# Mutating a minibinder against Mfla_1706

The target was the nucleotide-binding protein Mfla_1706 from Methylobacillus flagellatus.

Target sequence: MPSFDISSEVDMVALKNAVDVAGRQIANRYDFKGTSASIELNEKDGLITLHGDSDFQLDQIKAILLPAMEKKEADSAKRLDHQDVQKISGNKVKQVLKIKAGIDAELAKKIVRLLKDSGLKVQASIQGDEVRVTGAKRDVLQEVIAFVRKSITDFPLQFGNFRD

Starting binder sequence: VFFFLRRRARGLSPEEKERLFEEALERFIEERAPGLDAESKREIAEAFRALFASGDEADYARAFALLQEALPRSDPETIERFIFLMDYYYERLQ

In silico complex, binder last:
Amino acid sequence: MPSFDISSEVDMVALKNAVDVAGRQIANRYDFKGTSASIELNEKDGLITLHGDSDFQLDQIKAILLPAMEKKEADSAKRLDHQDVQKISGNKVKQVLKIKAGIDAELAKKIVRLLKDSGLKVQASIQGDEVRVTGAKRDVLQEVIAFVRKSITDFPLQFGNFRD
Amino acid sequence: VFFFLRRRARGLSPEEKERLFEEALERFIEERAPGLDAESKREIAEAFRALFASGDEADYARAFALLQEALPRSDPETIERFIFLMDYYYERLQ
């Protein structure tokens, strides 16, 4: 039976480049000079860590980072799970941004529910961090792709691994 | 200021979400331009609401001009980046 997979893979090269852009601007711009502003990427743990003198300065860093991410990979800023701001010594602040990758259980269940409620004649199954969609007709599978793109706009998705 | 809006917005009506965003925007302006009068802050908030509803170039230009006036030491690229960030948070609120 025809099938495809819904997935969400991170372009780590694009992410590294965006973090580097932000780091260079922090180092070079006058409005960050003499502040605790910094940005760091931990690739292994999928974490971006921001430091600053205030919540406002964290927003200044994000105002550089997020457009830089989107320029390199569309919708990539939507992967960021902004953790609570932490106060640290010297009245400085720290914030971790978790980089979400793959389709988590909540999103996978939402996709399955959406497809069930759509009336489209397909079967959807959760396969680890992906969702597999199977149907009798290729036309219907293309209709599913269009429907999911329209319905899920708050997280980047890829559609691939087409099989007959 | 803006990073908690999505959690706070759960279960709120569209009108309540708009008020929540406007409050966050006003706090953002006050933090950066302390002492700006309340009418000026409301005018900025209204300009951004109009921009996010329409998306047209005239509303962008008005929002840009008002925000730049409130933040005169920020260069134009910084103002553009803040507008992008406000749009990002507004979309996540919806």
């Amino acid at each position: 039976m025809p099938s495809f997979d819904i997935s969400s893979e991170v372009d780590m090269v694009a992410l590294k480049n965006a973090v580097d852009v932000a780091g260079r601007q922090i180092a070079n711009r006058y409005d960050f000079k003499g502040t605790s502003a910094s940005i760091e990427l931990n690739e292994k743990d999928g974490l971006i860590t921001l430091h600053g003198d205030s919540d406002f300065q964290l927003d200044q860093i994000k105002a550089i980072l997020l457009p830089a991410m989107e320029k390199k990979e569309a919708d990539s800023a939507k992967r960021l799970d902004h953790q609570d701001v932490q106060k640290i010594s010297g009245n400085k602040v720290k914030q971790v941004l978790k980089i979400k990758a793959g389709i988590d259980a909540e999103l996978a269940k939402k996709i399955v529910r959406l497809l069930k409620d759509s009336g489209l004649k397909v079967q959807a199954s959760i396969q680890g961090d992906e969702v597999r969609v199977t149907g009798a007709k290729r036309d219907v599978l293309q209709e599913v792709i269009a429907f999911v793109r329209k319905s899920i706009t708050d997280f980047p998705l890829q559609f691939g691994n087409f099989r007959d | 200021v803006f990073f908690f809006l999505r959690r706070r917005a759960r279960g709120l009506s569209p009108e309540e979400k708009e008020r929540l965003f406007e409050e966050a925007l006003e706090r953002f302006i006050e933090e950066r331009a302390p002492g700006l009068d309340a009418e000026s802050k409301r005018e900025i908030a209204e300009a951004f609401r109009a921009l996010f509803a329409s998306g047209d170039e005239a509303d962008y230009a008005r929002a840009f001009a008002l925000l730049q006036e409130a933040l005169p030491r920020s260069d134009p690229e910084t103002i553009e980046r803040f507008i992008f960030l406000m749009d990002y948070y507004y979309e996540r609120l919806q």

All structures and binding effects described here were predicted by computation, and none was measured.

## 1. T78E/R81L

In the T78E/R81L mutant, predicted recognition of the target was poorer than in its parent, the starting design. Both mutations made binder helix 5 more negative, one adding a carboxylate and the other removing an arginine. Neither design could be placed reliably on the target, so contacts could not explain the loss.

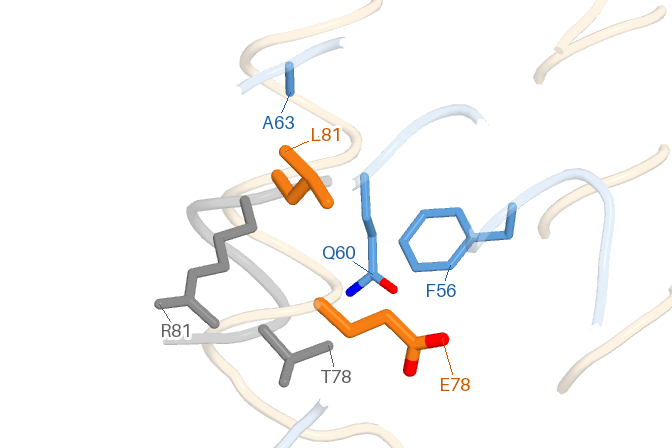
R81L and T78E, with the parent overlaid on the mutant's pose, old side chains in gray, new ones in orange, and target Phe56, Gln60 and Ala63 in blue. Here and below, any dashes link polar atoms that lie close in one sampled model; the text counts only contacts that most of the models share.

## 2. R6F/F82Y/F84R

Under R6F/F82Y/F84R, modelled binding was worse. Binder helix 1 traded a charge for an aromatic ring, while helix 5 gained a hydroxyl at position 82 and a charge at 84. The binding geometry remained uncertain, and the three effects could not be separated.

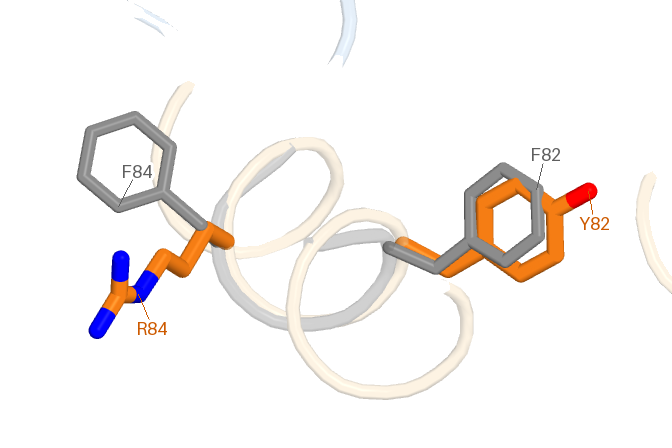
F82Y and F84R, with the parent overlaid on the mutant's pose.

## 3. V1R/F4R

The verdict on V1R/F4R was reduced predicted binding. Arginines replaced two hydrophobic residues, at the binder's N-terminus and in helix 1. Without a dependable pose, the added charges could not be assigned partners on the target.

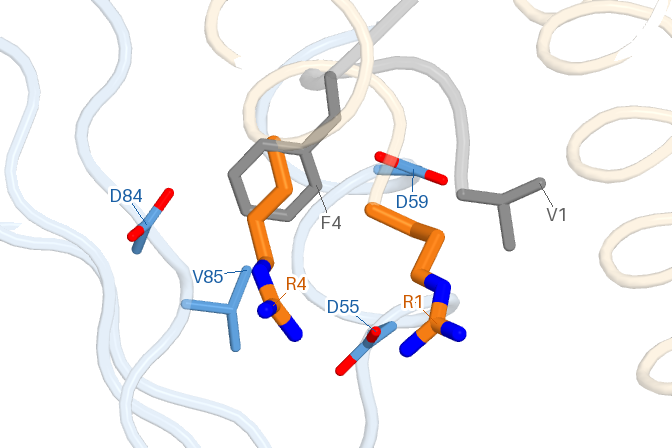
F4R and V1R, shown with target Asp55, Asp59, Asp84 and Val85.

## 4. R6F/R81F/F84R

After R6F/R81F/F84R, computed affinity was reduced. The binder lost an arginine from helix 1, and an arginine and a phenylalanine exchanged places in helix 5. The modelled complex was too uncertain to suggest a cause.

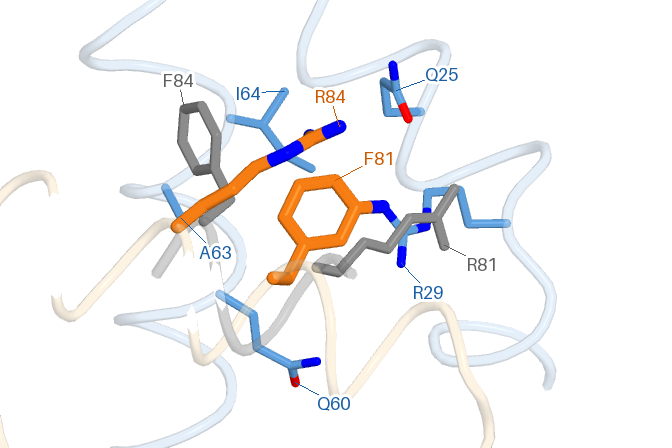
R81F and F84R, with the parent overlaid on the mutant's pose beside target Gln25, Arg29, Gln60, Ala63 and Ile64.

## 5. T78Y/L85K/Y88M

The T78Y/L85K/Y88M mutant was predicted to bind more weakly than the parent. Along one face of binder helix 5, a small polar residue became aromatic, a leucine became charged and a tyrosine became a flexible methionine. Again there were no trustworthy contacts to compare.

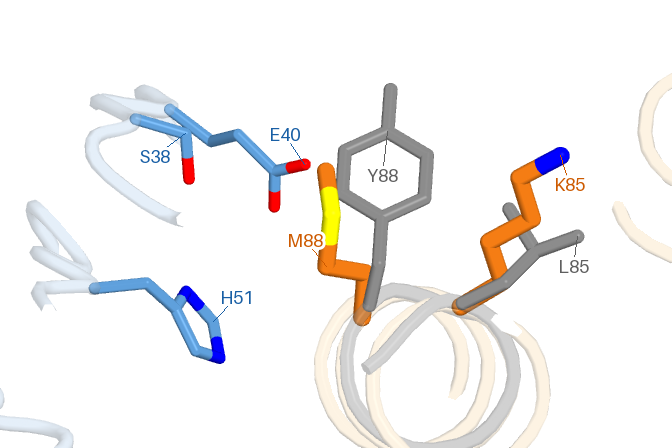
Y88M and L85K, with the parent overlaid on the mutant's pose beside target Ser38, Glu40 and His51.

## 6. F4Y/L85I

In the F4Y/L85I mutant, modelled recognition was poorer. Both mutations were conservative, adding a hydroxyl in binder helix 1 and moving a side-chain branch closer to the backbone in helix 5. With the pose unresolved, their cost went unexplained.

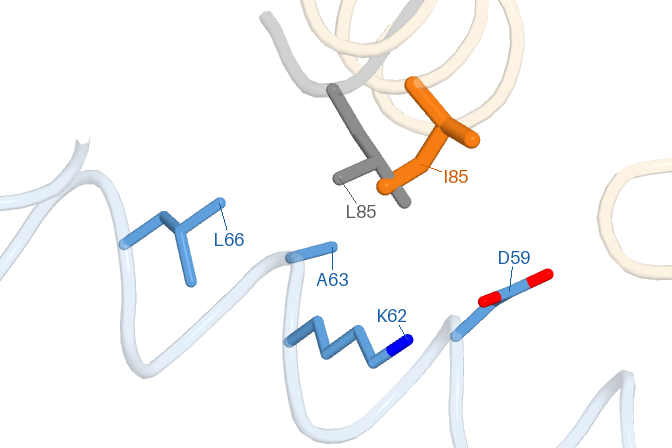
L85I, shown with target Asp59, Lys62, Ala63 and Leu66.

## 7. F28K/E31F/R81L

Under F28K/E31F/R81L, predicted binding was worse. Binder helix 2 exchanged a ring for a charge at position 28 and did the reverse at 31, while helix 5 lost Arg81. No reliable interface emerged to interpret, and the starting design remained the parent.

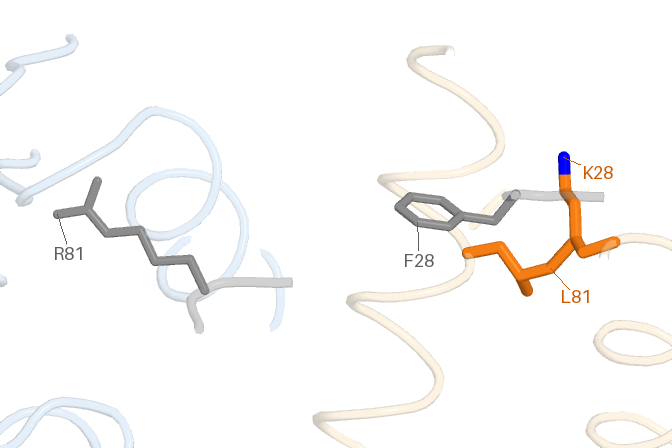
R81L and F28K, with the parent overlaid on the mutant's pose.

## 8. F3Y/S74Y/F82Y

The verdict on F3Y/S74Y/F82Y was greatly improved predicted binding, and this mutant became the parent. Unlike the starting design, it had a well-defined pose. Binder Tyr3, in the N-terminal loop, lay against target His82, Asp84 and Val85 and hydrogen-bonded to the Val85 backbone. Binder Tyr82, in helix 5, rested on target Ala63, while the binder's loop residue Tyr74 made no persistent contact.

Tyrosine keeps phenylalanine's ring and adds a hydroxyl, which plausibly suited the partly polar patch around Tyr3. Because the three mutations arrived together, however, none could be credited alone.

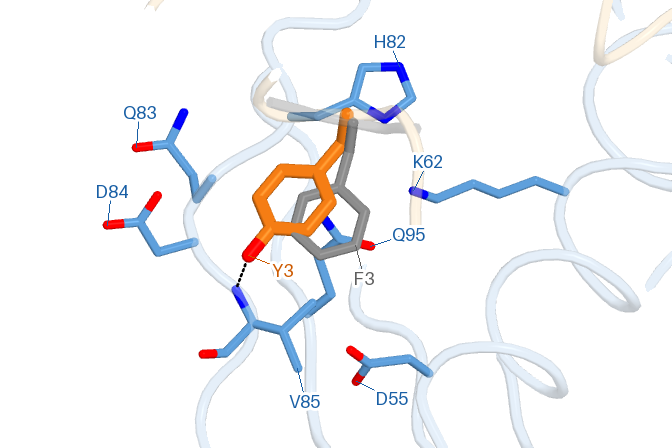
F3Y, shown with target residues including His82, Gln83, Asp84 and Val85.

## 9. F28A/E31H/F84V

After F28A/E31H/F84V, computed affinity fell sharply. In the parent's helix 2, Phe28 had only grazed target Asp59, and Glu31 had no consistent partner. Binder Phe84, in helix 5, had covered Leu66, Pro67 and Glu70 on a target helix.

The mutant no longer had a reliable pose. Valine may have been too short to cover that largely nonpolar patch, although shrinking binder Phe28 could also have disturbed the binder's own packing.

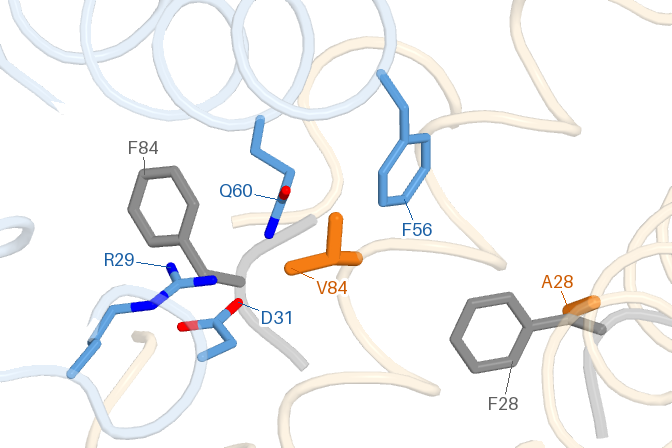
F84V and F28A, with the parent overlaid on the mutant's pose beside target Arg29, Asp31, Phe56 and Gln60.

## 10. V1M/R81G

The V1M/R81G mutant was expected to bind more weakly than the parent. Binder Arg81 had packed against target Ala63 and Ile64, though close to the like charge of target Arg29. Gly81 merely brushed Ala63, and the pose changed. At the binder's N-terminus, the backbone hydrogen bond from Val1 to target Asp59 disappeared, and Met1 found no lasting contact.

Glycine removed the charge but also the packing surface, and it tends to destabilize helices. Those costs may have outweighed any electrostatic relief, though V1M could have contributed.

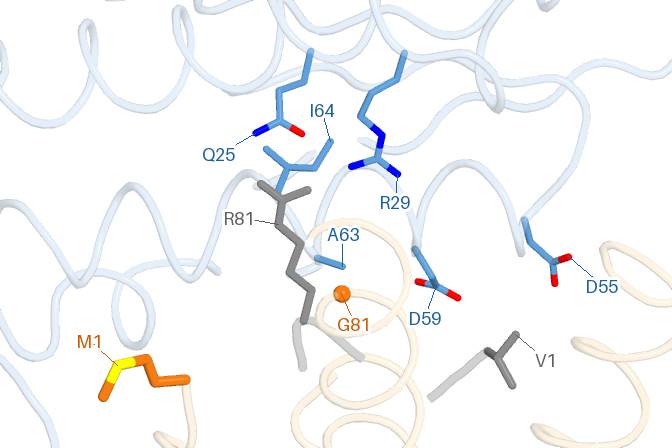
R81G and V1M, shown with target residues including Arg29, Asp59, Ala63 and Ile64.

## 11. V1Y/Y89E/R92D

In the V1Y/Y89E/R92D mutant, predicted recognition was far poorer. In the parent's helix 5, Tyr89 had hydrogen-bonded to target Lys62 and leaned on target His82, while Arg92 had bonded to the backbone of target Leu80. Binder Val1 had supplied its backbone bond to target Asp59.

The mutant could not be placed with confidence. Its short acidic side chains could replace neither the ring nor the hydrogen-bond donors, a possible cause alongside the added bulk at position 1.

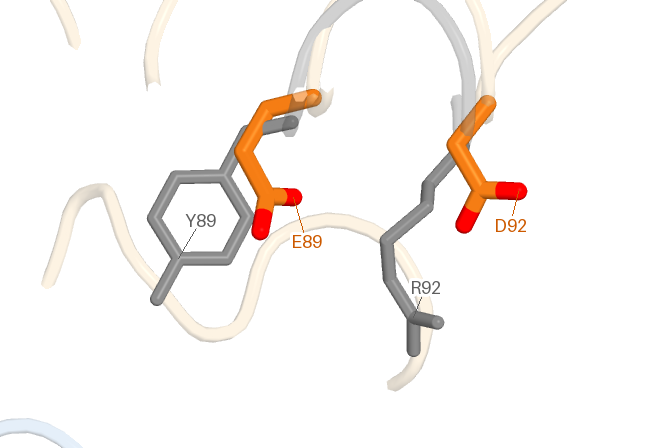
Y89E and R92D, with the parent overlaid on the mutant's pose.

## 12. R81Q

Under R81Q, modelled binding was better, and the mutation was carried forward. In binder helix 5, Gln81 kept the packing against target Ala63 and Ile64 and hydrogen-bonded to target Arg29, where arginine had placed a like charge. Elsewhere, binder Leu85 gained contact with target Ala63, and binder Asp75 lost its salt bridge to target Arg29.

Here the gain belonged to a single mutation. Glutamine probably helped because its neutral amide could pair with the target arginine while its methylene groups preserved packing, a combination that glycine, leucine and phenylalanine could not offer.

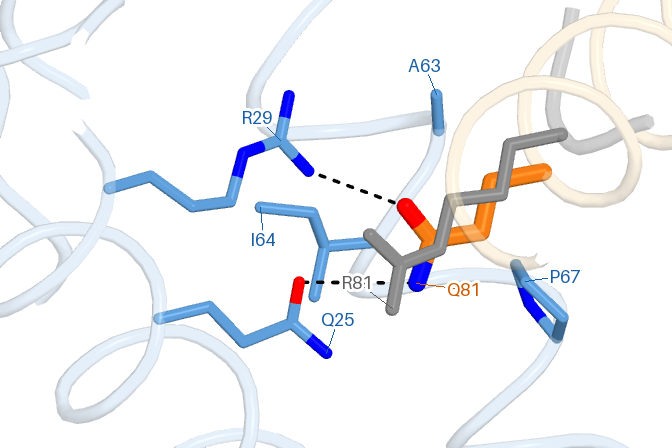
R81Q, shown with target Gln25, Arg29, Ala63, Ile64 and Pro67.

## 13. V1M/E31V/R92F

The verdict on V1M/E31V/R92F was reduced predicted binding relative to the new parent. Binder Met1 and Val31 touched target Phe56 as their predecessors had, and the N-terminal backbone bond to target Asp59 survived. Binder Arg92 had lightly contacted target Leu80 and His82, whereas Phe92 had no steady partner. Binder Arg73 gained packing and a hydrogen bond with target Tyr30. These mixed changes did not clearly explain the decline.

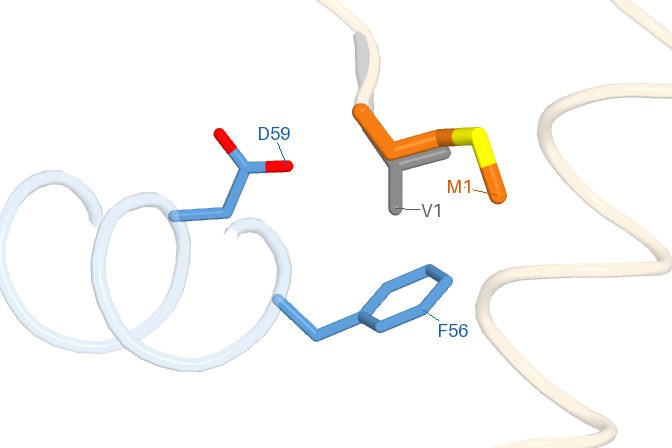
V1M, shown with target Phe56 and Asp59.

## 14. Q81L/F84K

After Q81L/F84K, computed affinity was greatly reduced. In the parent's helix 5, Gln81 had engaged target Arg29, Ala63 and Ile64, and Phe84 had covered target Leu66, Pro67 and Glu70. The mutant had no dependable pose. Leucine could not reproduce the amide's hydrogen bond, and lysine probably made a poor substitute for the ring despite the nearby glutamate. Either or both could have been responsible.

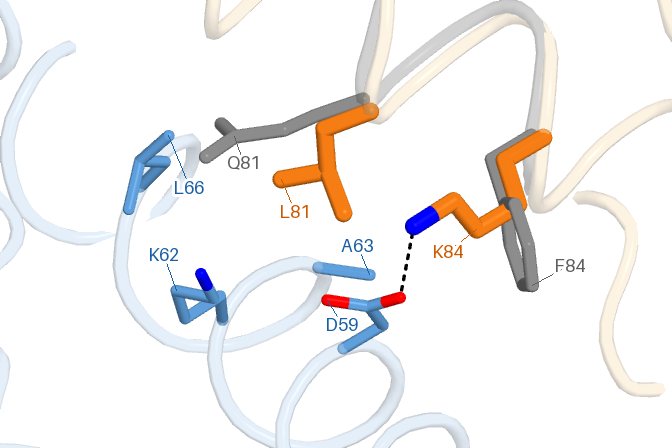
Q81L and F84K, with the parent overlaid on the mutant's pose beside target Asp59, Lys62, Ala63 and Leu66.

## 15. V1A/R73Y/Y89S

The V1A/R73Y/Y89S mutant was predicted to bind more weakly than the parent. Binder Val1 had contacted target Phe56 and Asp59, and loop residue Arg73 had skimmed target Tyr30. Binder Tyr89 had hydrogen-bonded to target Asp59 and Lys62 while resting on target His82.

The mutant adopted another pose, in which none of the new residues held a contact. Serine retained a hydroxyl but presumably lacked tyrosine's reach, although its effect was not isolated.

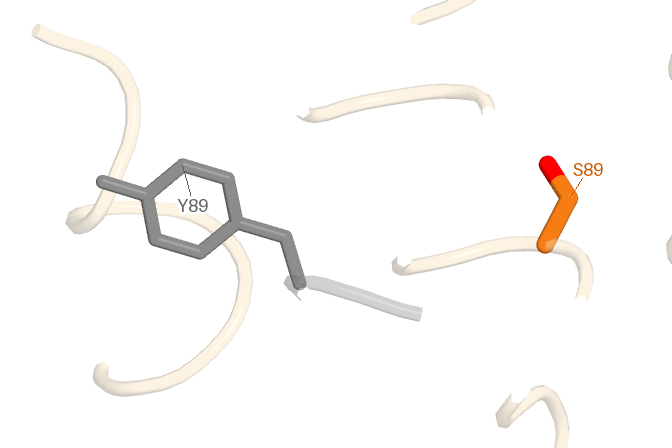
Y89S, with the parent overlaid on the mutant's pose.

## 16. V1M/R32A

In the V1M/R32A mutant, predicted recognition was far better, and both mutations were kept. Binder Met1 retained valine's contact with target Phe56 and backbone bond to target Asp59, and also reached target Asp55. In binder helix 2, Ala32 gave up arginine's hydrogen bond to the Phe56 backbone but still packed against that residue. Elsewhere, binder Phe28 gained contact with target Phe56, binder Tyr74 hydrogen-bonded to target Gln60, and binder Tyr89 settled against target Asp59.

The smaller alanine may have let the binder close around Phe56. V1M had also appeared in two mutants that fared worse, which hinted at a role for R32A or the pairing, but neither was tested alone.

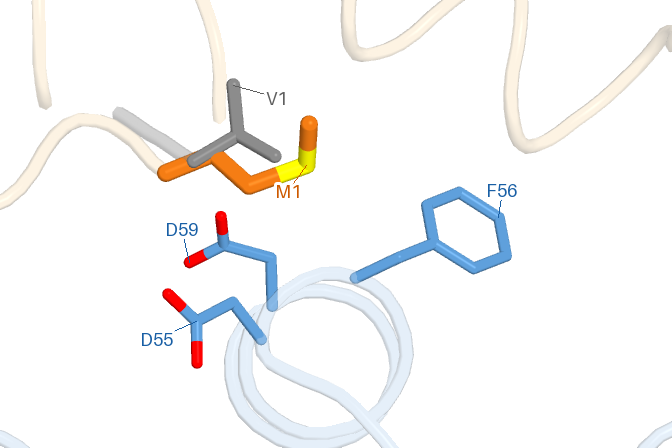
V1M, shown with target Asp55, Phe56 and Asp59.

## The resulting design and the target's preferences

The best design carried V1M/F3Y/R32A/S74Y/R81Q/F82Y. It had a confidently modelled interface and was predicted to bind far better than the starting design.

Final binder sequence: MFYFLRRRARGLSPEEKERLFEEALERFIEEAAPGLDAESKREIAEAFRALFASGDEADYARAFALLQEALPRYDPETIEQYIFLMDYYYERLQ

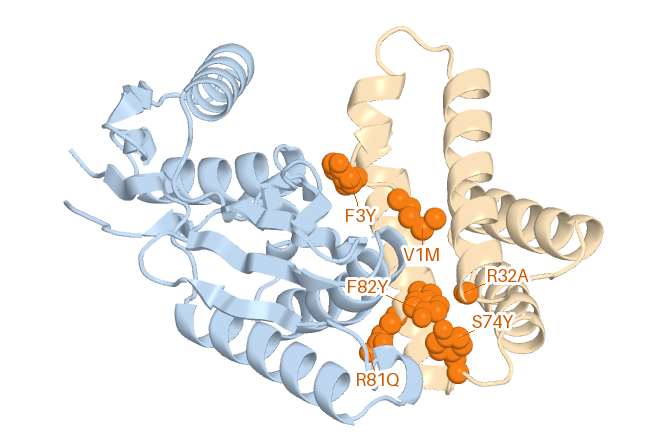
The whole final complex, with the target in pale blue, the binder in pale orange and side chains that differ from the start as orange spheres.

The predictions favored an interface built around binder helix 5. Hydrophobic Phe84 covered target Leu66, Pro67 and Glu70, and Leu85 lay against target Asp59, Lys62 and Ala63. Neutral polar Thr78 and Gln81 hydrogen-bonded to target Arg29. The binder's tyrosines combined packing with hydrogen bonds: Tyr82 at target Gln60, Tyr88 at target Ala77 and His82, and Tyr89 at target Asp59 and Lys62.

Beyond that helix, the models favored loop tyrosines, with Tyr3 beside target Val85 and Tyr74 beside target Asp31 and Gln60. Binder Arg7 formed a salt bridge with target Asp84, and binder Met1, Phe28, Glu31 and a small Ala32 gathered around target Phe56.

The clearest thing to avoid was a positive charge at binder position 81, next to target Arg29. The predictions also disfavored glycine or hydrophobic residues there, and small or charged replacements for binder Phe28, Phe84 and Tyr89, though that evidence came entirely from mutants with several changes.